# An antibody Fv against a Fictibacillus HPr domain

A leucine on a short helix sits in the middle of this site, between a phenylalanine and a serine, with mostly polar residues around the rim. The target is an HPr domain-containing protein from Fictibacillus, and the binder is an antibody Fv. All structures and outcomes here come from computational predictions assessed at the interface, not from measurements.

Target: MKTYFLLPGKMESRRIQNMVYKANEFEQCQIFIEYNDIRLNAKSFLSMSLLTGAEGLCCLHANGKDSREAIEKMRAVCTTAM

Starting Fv: VH: QVQLQESGPGLVKPSETLSLTCTVSGGSINSSNDFWGWIRQPPGKGLEWIGSIHGRRKTKYNPSLKSRVTISVDTSKNQFSLKMNSMTAADTAVYYCARDENIGGSSYRPKDPDPFVYWGQGTLVTVSS VL: QSALTQPPSVSGAPGQRVAISCTGSSANIGGMGAAHWYQQLPRTAPKLLIYGNNKRHSGVPDRFSGSQSGTSASLVITGLQPEDEADYFCQSWDLDLFGIVFGTGTKVTVL

Structure prediction before any mutation:
């Protein structure tokens, strides 16, 4: 399952870290972000740290149990005011 | 299967640039899912992460070292390299290269990311006049 | 300095239980940074033991276990054996540094 969305501005460390936290709540679901043809494991702080300063379009993927909820919750973290 | 080996000078003069190379065998450095890192250990002390590179694309550095560190990849030689400027005696350490298995996977794999699983044997770098 | 704090040494007799603490902060272990643990035998590179707080890496004996509570993580070795004499390091992600941090290291001595 996948969805596209616009990053809400330049990605900052606090939002990236909240995304990693949320992704790790879904233990039976693999979650990754595609940005500029780079595939990032959303459960990894090191991988997701590459989104620092990122803007524009990205693609969120979720495969496994509760993948629809994972997509919904992850999008919410990306779009919620900080 | 994946093996890493550090190479470079064991002695560097103060203020000069350290240049180390890590040769990877049994796997491709051009993997889209792995990070390739440099970690150092001063004699008798703990480990310090220097930085990591994702394939050839982007680097992440330890903020305390960022101003003098460059990590790069040479895919034709299946190698990645460390350059560290302005070396001092405090930089004397064993330098390790390592691979972080931050797997995105080719298909469904509900796993936590693994940290540094594959390490080189380490190379001692002494900074001395 | 952003090192995670570990006791410098612990010791035990063969067969005993030892525990190694790794004390961080809300920016790392207490803030959902997973703790990873490495064993470093003399004159060798570190070797992964535990990742994600409590998951054993392939080939690691069951006598090694990990846990996390509050701002601390713990590595426990039960049934201590002579080959367990080594240095042990924890690792986490630090939110303030936005990077990887290691612990100060613990020497385990088997008596």
């Amino acid at each position: 399952m996948k969805t596209y969305f616009l990053l809400p501005g330049k990605m900052e460390s606090r939002r990236i870290q909240n995304m990693v936290y949320k992704a790790n709540e879904f233990e039976q679901c693999q979650i990754f972000i595609e940005y500029n043809d780079i595939r990032l494991n959303a459960k990894s702080f090191l991988s997701m740290s590459l989104l620092t300063g990122a803007e524009g379009l990205c693609c969120l993927h979720a495969n496994g149990k509760d993948s629809r909820e994972a997509i919904e919750k992850m999008r919410a973290v990306c779009t919620t005011a900080m | 299967q994946v093996q890493l080996q550090e190479s470079g000078p064991g002695l560097v003069k103060p203020s000069e640039t350290l240049s180390l190379t890590c040769t990877v065998s049994g796997g491709s450095i051009n993997s889209s899912n792995d990070f390739w890192g440099w970690i150092r250990q001063p004699p008798g002390k703990g480990l310090e992460w220097i930085g990591s590179i994702h394939g050839r694309r982007k680097t992440k550095y330890n903020p305390s070292l960022k101003s003098r560190v460059t990590i790069s990849v040479d895919t034709s030689k299946n190698q990645f390299s460390l350059k560290m400027n302005s070396m001092t005696a405090a930089d004397t350490a064993v330098y390790y290269c390592a691979r972080d298995e931050n797997i995105g996977g080719s298909s469904y794999r509900p796993k936590d990311p693994d940290p540094f699983v594959y390490w080189g044997q380490g190379t001692l770098v002494t900074v001395s006049s | 300095q952003s090192a995670l704090t570990q006791p410098p040494s612990v010791s035990g007799a063969p067969g005993q239980r030892v525990a190694i603490s790794c004390t961080g902060s809300s920016a790392n272990i207490g803030g959902m940074g997973a703790a990873h643990w490495y064993q470093q035998l003399p004159r060798t590179a570190p070797k992964l033991l535990i990742y994600g707080n409590n998951k054993r890496h392939s080939g690691v004996p069951d006598r090694f276990s990990g846990s996390q509570s509050g701002t601390s993580a713990s590595l426990v070795i039960t049934g201590l054996q002579p080959e367990d004499e080594a240095d042990y390091f924890c690792q986490s992600w630090d939110l303030d540094l936005f990077g990887i941090v290691f612990g100060t290291g613990t020497k385990v001595t088997v008596l």

Numbering runs sequentially along each chain, without an antibody scheme. That leucine is target L46, initially surrounded by heavy-chain F35, S52 and K60 and light-chain W93. Each variant is built on the best design so far and compared with it.

## CDR-H2, CDR-H3 and CDR-L3

With heavy-chain K60->H, the predicted hold on the target stays about the same. Histidine lies against target L46 and S49 just as lysine does, so a full positive charge seems unnecessary here. Lysine stays.

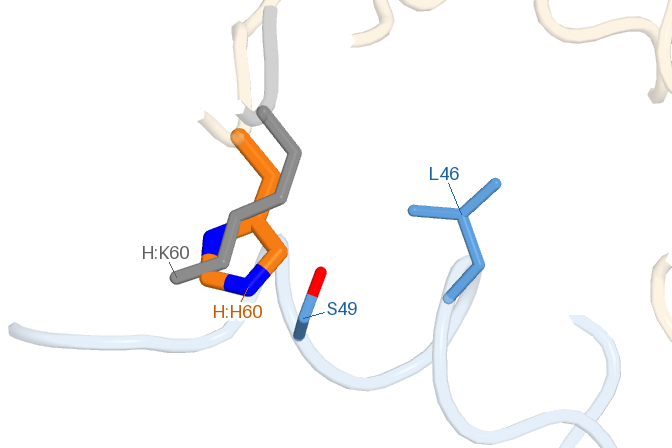
Heavy-chain K60->H by target L46 and S49, with the old side chain gray, the new one orange and target residues blue. Only one of the repeated predictions is pictured each time, with dashes for its possible hydrogen bonds; the description keeps to bonds found in a majority of the models.

The predicted effect of heavy-chain D112->S plus D114->N is detrimental. The Fv no longer settles into a reliable pose. D112 only grazes target N24 beforehand and D114 has no steady partner, so the contacts don't explain the loss.

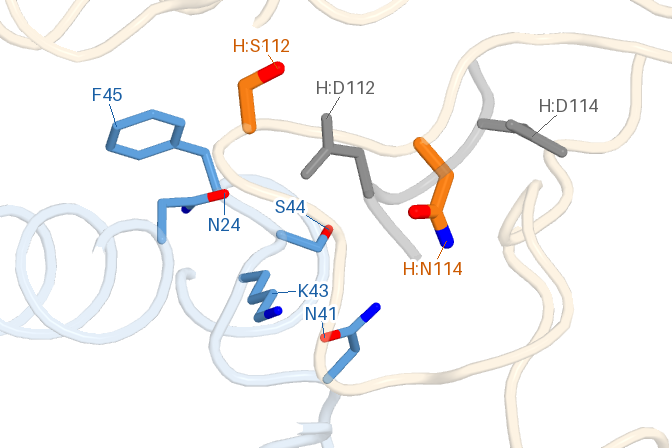
Heavy-chain D112->S and D114->N, overlaid on the earlier pose, near target N24, K43 and S44.

For heavy-chain S52->R, Y108->G and R109->K with light-chain I100->L, the computed verdict is unfavorable, and the docking becomes uncertain. Arginine may crowd the spot where serine meets target L46, while glycine removes a ring resting on target Q28, N63 and G64. Either could be responsible.

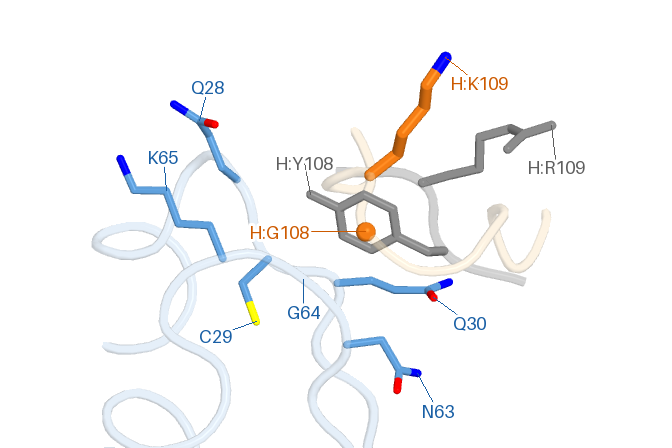
Heavy-chain Y108->G and R109->K near target Q28, Q30, N63 and G64.

Given heavy-chain N102->L, S107->D and R109->N with light-chain F98->L, the modelled grip loosens. No dependable pose emerges. Leucine cannot make N102's hydrogen bond to target S44, and at light-chain 98 it replaces a broader ring spanning target S13, I16, Q17 and S49. Both are plausible costs.

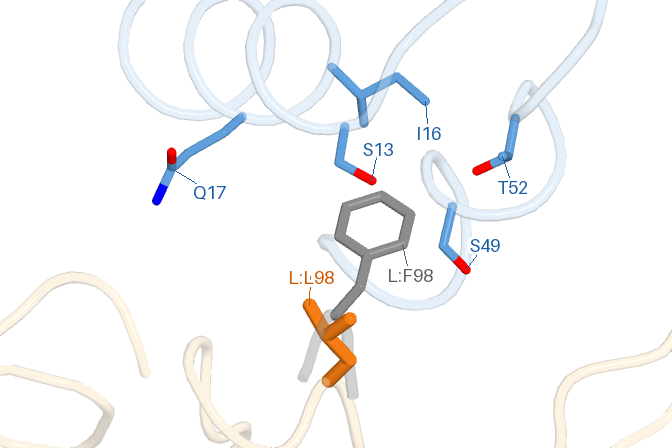
Light-chain F98->L near target S13, I16, Q17 and S49.

Heavy-chain P110->G plus D112->S has a neutral predicted effect. Proline's contact with target Q28 and C29 gives way to glycine brushing N24 and K43, while the serine skims K43 and F45. The loop seems able to rearrange, but neither edit is kept.

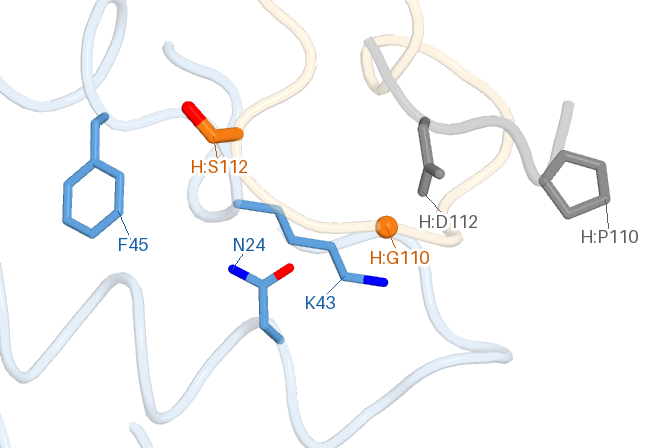
Heavy-chain P110->G and D112->S near target N24, K43 and F45, with the old binder overlaid on the new pose.

## Around the L46 helix and its flanks

Looking at light-chain I100->V, the predicted verdict is unfavorable. Isoleucine only just reaches target L46, yet removing one carbon leaves the pose unresolved. It might support neighboring binder residues, though the contacts don't show that.

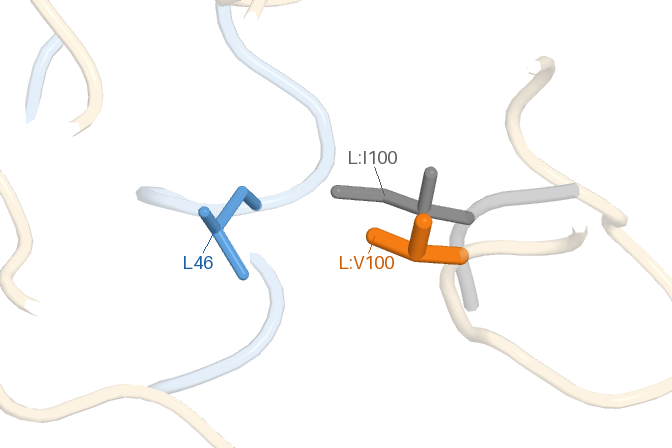
Light-chain I100->V beside target L46.

With heavy-chain K58->R, N102->D, R109->G and D114->N, the predicted hold tightens. Arginine keeps lysine's contact with target L50 and adds a hydrogen bond to its backbone. D102 bonds to target N41 instead of S44, and N114 takes over S44.

Glycine at 109 exchanges a faint touch on target Q30 for faint ones on E27 and K43. It may help the loop resettle, since heavy-chain G105 and D112 gain backbone hydrogen bonds to target Q30 and K43, respectively. All four edits carry forward and share the credit.

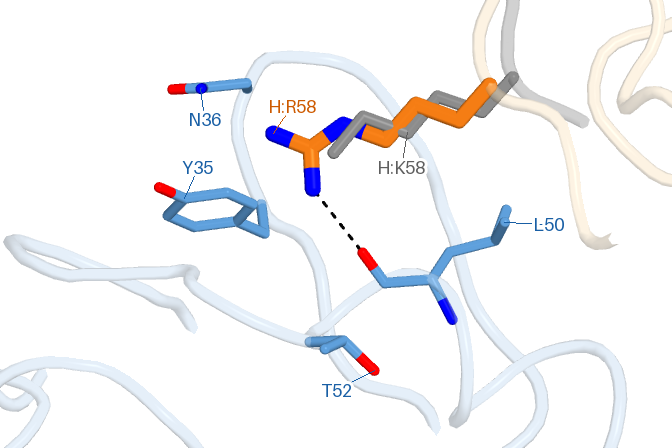
Heavy-chain K58->R near target Y35, L50 and T52.

Heavy-chain K60->F is detrimental to predicted binding, leaving no trustworthy pose. Lysine and histidine both fit against target L46 and S49, so this spot may need some polarity or lack room for the larger ring.

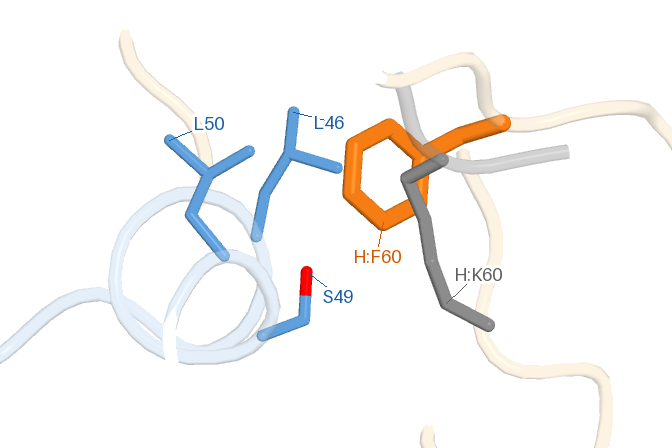
Heavy-chain K60->F near target L46, S49 and L50.

The computed verdict on heavy-chain R57->K, Y108->L, G109->L and N114->D is unfavorable. Position 57 lets go of target I38, leucine only skims the Q28 and C29 surface that tyrosine covers, and aspartate loses the S44 hydrogen bond. L109 picks up target E27, apparently too little to compensate.

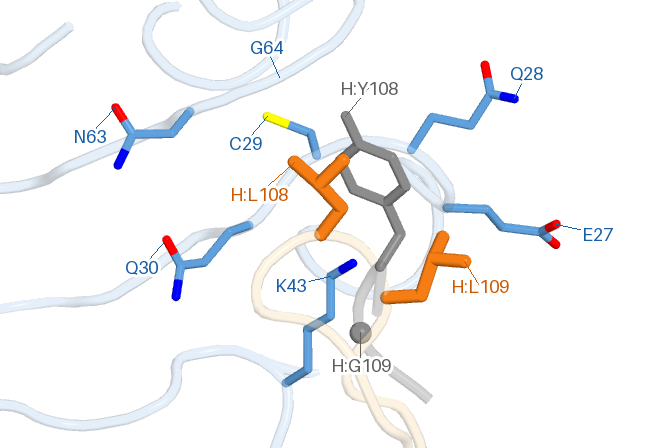
Heavy-chain Y108->L and G109->L near target E27, Q28, C29 and Q30.

Add heavy-chain D100->M and light-chain G31->A, and the modelled grip tightens. Aspartate and methionine both meet target L46, but methionine offers it a nonpolar surface, probably avoiding the cost of burying a charge. Alanine adds light contact with target Y21 and F45. Both are kept, and their contributions can't be separated.

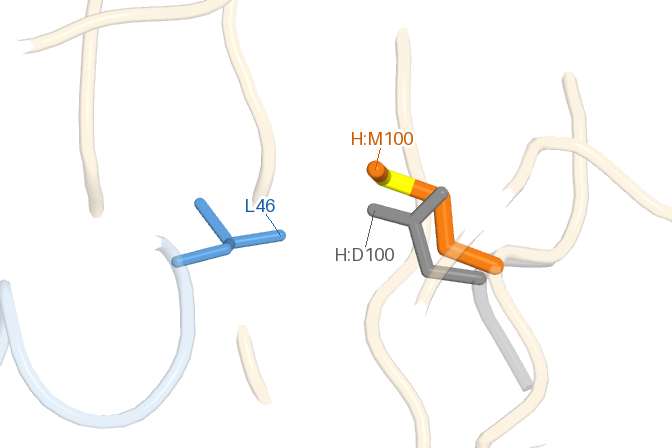
Heavy-chain D100->M beside target L46.

## CDR-H3 and the polar rim

The predicted effect of heavy-chain K111->R is neutral. Both long, positive side chains rest against target N24, and arginine finds no extra partner. Lysine remains.

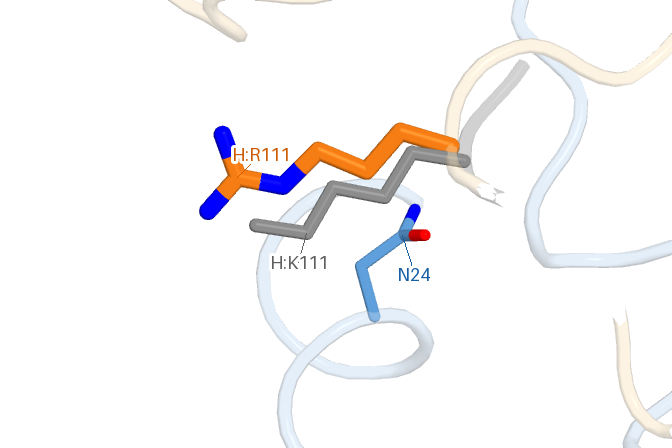
Heavy-chain K111->R beside target N24.

For heavy-chain G104->T, the computed verdict is neutral. Threonine grazes target Q30 and N41, where glycine has no steady contact, and light-chain W93 gains a hydrogen bond to target Q17. These additions bring no clear benefit, so the best design so far stands.

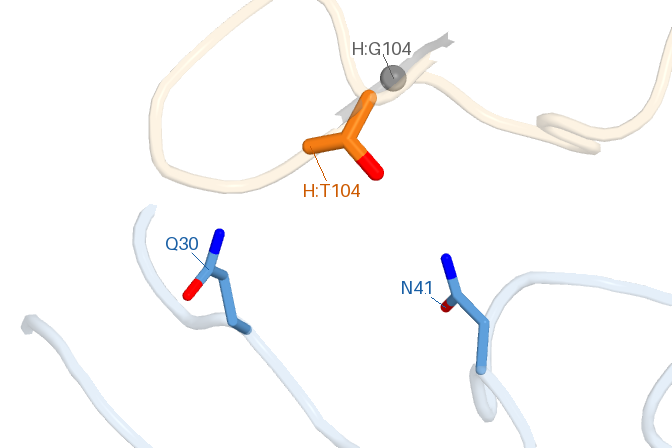
Heavy-chain G104->T near target Q30 and N41.

With heavy-chain F35->N, Y108->F and D112->G plus light-chain L95->I, the predicted hold loosens drastically, and no convincing pose remains. Asparagine puts a small polar group where a ring covers target L46, S47 and L50, making it a likely suspect. However, the other edits alter residues touching target Q28 and C29 (Y108), K43 and F45 (D112), and Q17 and F45 (L95), so blame stays unassigned.

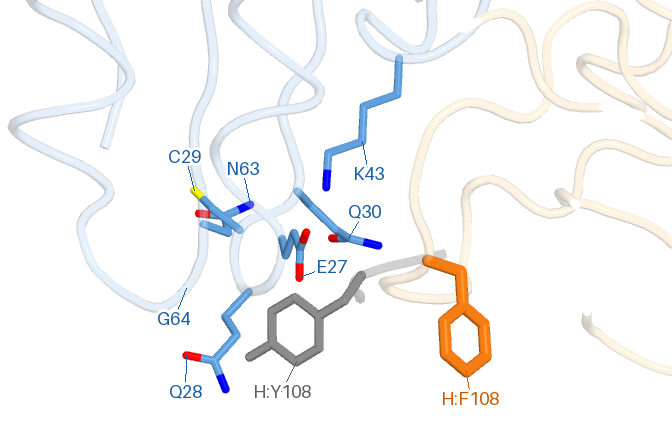
Heavy-chain Y108->F, overlaid on the earlier pose, near target E27, Q28 and C29.

Heavy-chain D102->F plus N114->D has a detrimental predicted effect. The hydrogen bonds to target N41 and S44 both vanish, and neither replacement finds a steady partner. Phenylalanine has no polar group to offer, and aspartate lacks asparagine's side-chain donor, which may matter at S44.

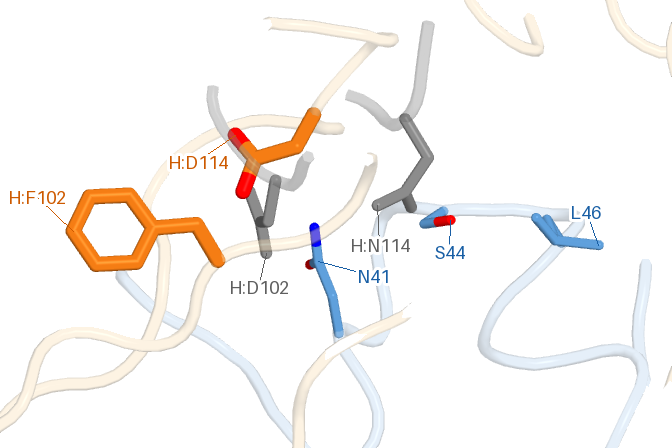
Heavy-chain D102->F and N114->D near target N41, S44 and L46.

## CDR-H1 and the neighboring loops

Looking at heavy-chain F35->L, the modelled verdict is neutral. Leucine loses target S47 but still covers L46 and L50, while heavy-chain W49 and S52 close in on L46. Nonpolar bulk seems sufficient without aromaticity. Phenylalanine stays.

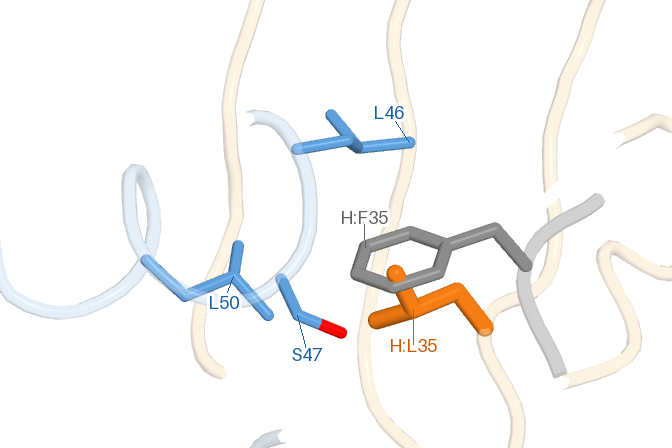
Heavy-chain F35->L against target L46, S47 and L50.

With heavy-chain R56->S, G104->T and P110->G plus light-chain H57->P, the predicted grip tightens. Serine keeps arginine's contact with target I38, and G110 newly brushes target N24 and K43. T104 and P57, like their predecessors, have no steady target contact, and heavy-chain D112 loses its backbone bond to target K43. The contacts don't explain the gain, but all four edits carry forward.

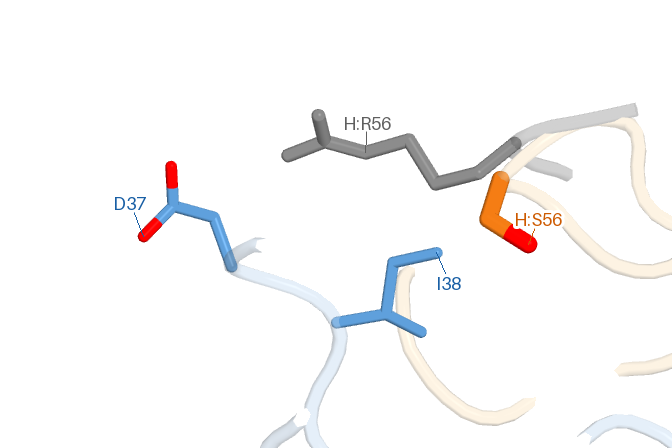
Heavy-chain R56->S near target D37 and I38.

The computed effect of heavy-chain Y108->R, P113->S and N114->S with light-chain M32->G is detrimental. Arginine only grazes target E27 and Q28, replacing tyrosine's firmer contact with Q28 and C29 and its backbone bond to K43. Both serines hardly reach target S44, and glycine gives up methionine's contact with target F45. The losses probably add up.

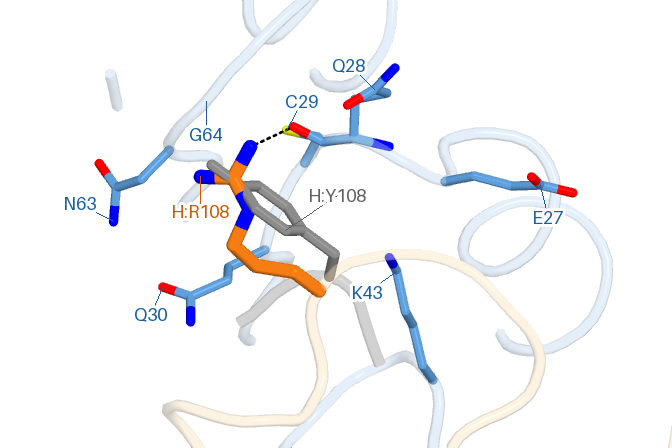
Heavy-chain Y108->R near target E27, Q28, C29 and K43.

For heavy-chain N33->V, the predicted verdict is favorable. Asparagine just brushes target R39 and valine has no steady contact, so the benefit is probably indirect. In CDR-H3, S106 gains target F32 and K111 gains target V20 and Y21, although Y108 loses its backbone bond to K43. The edit is kept.

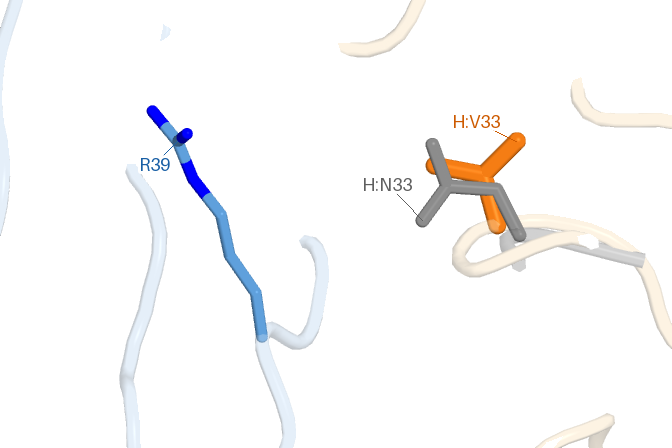
Heavy-chain N33->V near target R39.

## The assembled interface

That last variant is the best overall, with a confidently modelled interface and far better predicted binding than the start. It carries heavy-chain N33->V, R56->S, K58->R, D100->M, N102->D, G104->T, R109->G, P110->G and D114->N, plus light-chain G31->A and H57->P.

Final Fv: VH: QVQLQESGPGLVKPSETLSLTCTVSGGSINSSVDFWGWIRQPPGKGLEWIGSIHGSRRTKYNPSLKSRVTISVDTSKNQFSLKMNSMTAADTAVYYCARMEDITGSSYGGKDPNPFVYWGQGTLVTVSS VL: QSALTQPPSVSGAPGQRVAISCTGSSANIGAMGAAHWYQQLPRTAPKLLIYGNNKRPSGVPDRFSGSQSGTSASLVITGLQPEDEADYFCQSWDLDLFGIVFGTGTKVTVL

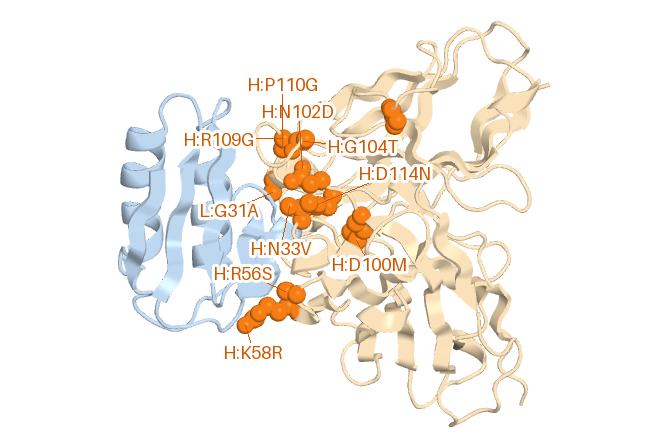
The final complex, with the target pale blue, the binder pale orange and side chains that differ from the start as orange spheres.

## What this target wants

The predictions favor nonpolar cover over target F45, L46 and L50: phenylalanine or leucine at heavy-chain 35, methionine at heavy-chain 100, and light-chain M32, W93, L95 and F98. At the edge of this patch, they favor lysine or histidine at heavy-chain 60 and arginine at 58, which reaches the target's L50 backbone.

On the rim, they favor heavy-chain N114 bonding to target S44, Y108 lying over target Q28 and C29, and lysine or arginine at 111 beside target N24. Glycines at heavy-chain 109 and 110 accompany a loop that makes backbone bonds to target Q30, K43 and F45. Many of these preferences rest on grouped edits and remain tentative.

The clearest things to avoid, each predicted to weaken binding on its own, are phenylalanine at heavy-chain 60 and valine at light-chain 100. With less certainty, the predictions also discourage a small polar residue at heavy-chain 35, replacing heavy-chain Y108, and giving up the hydrogen bond to target S44.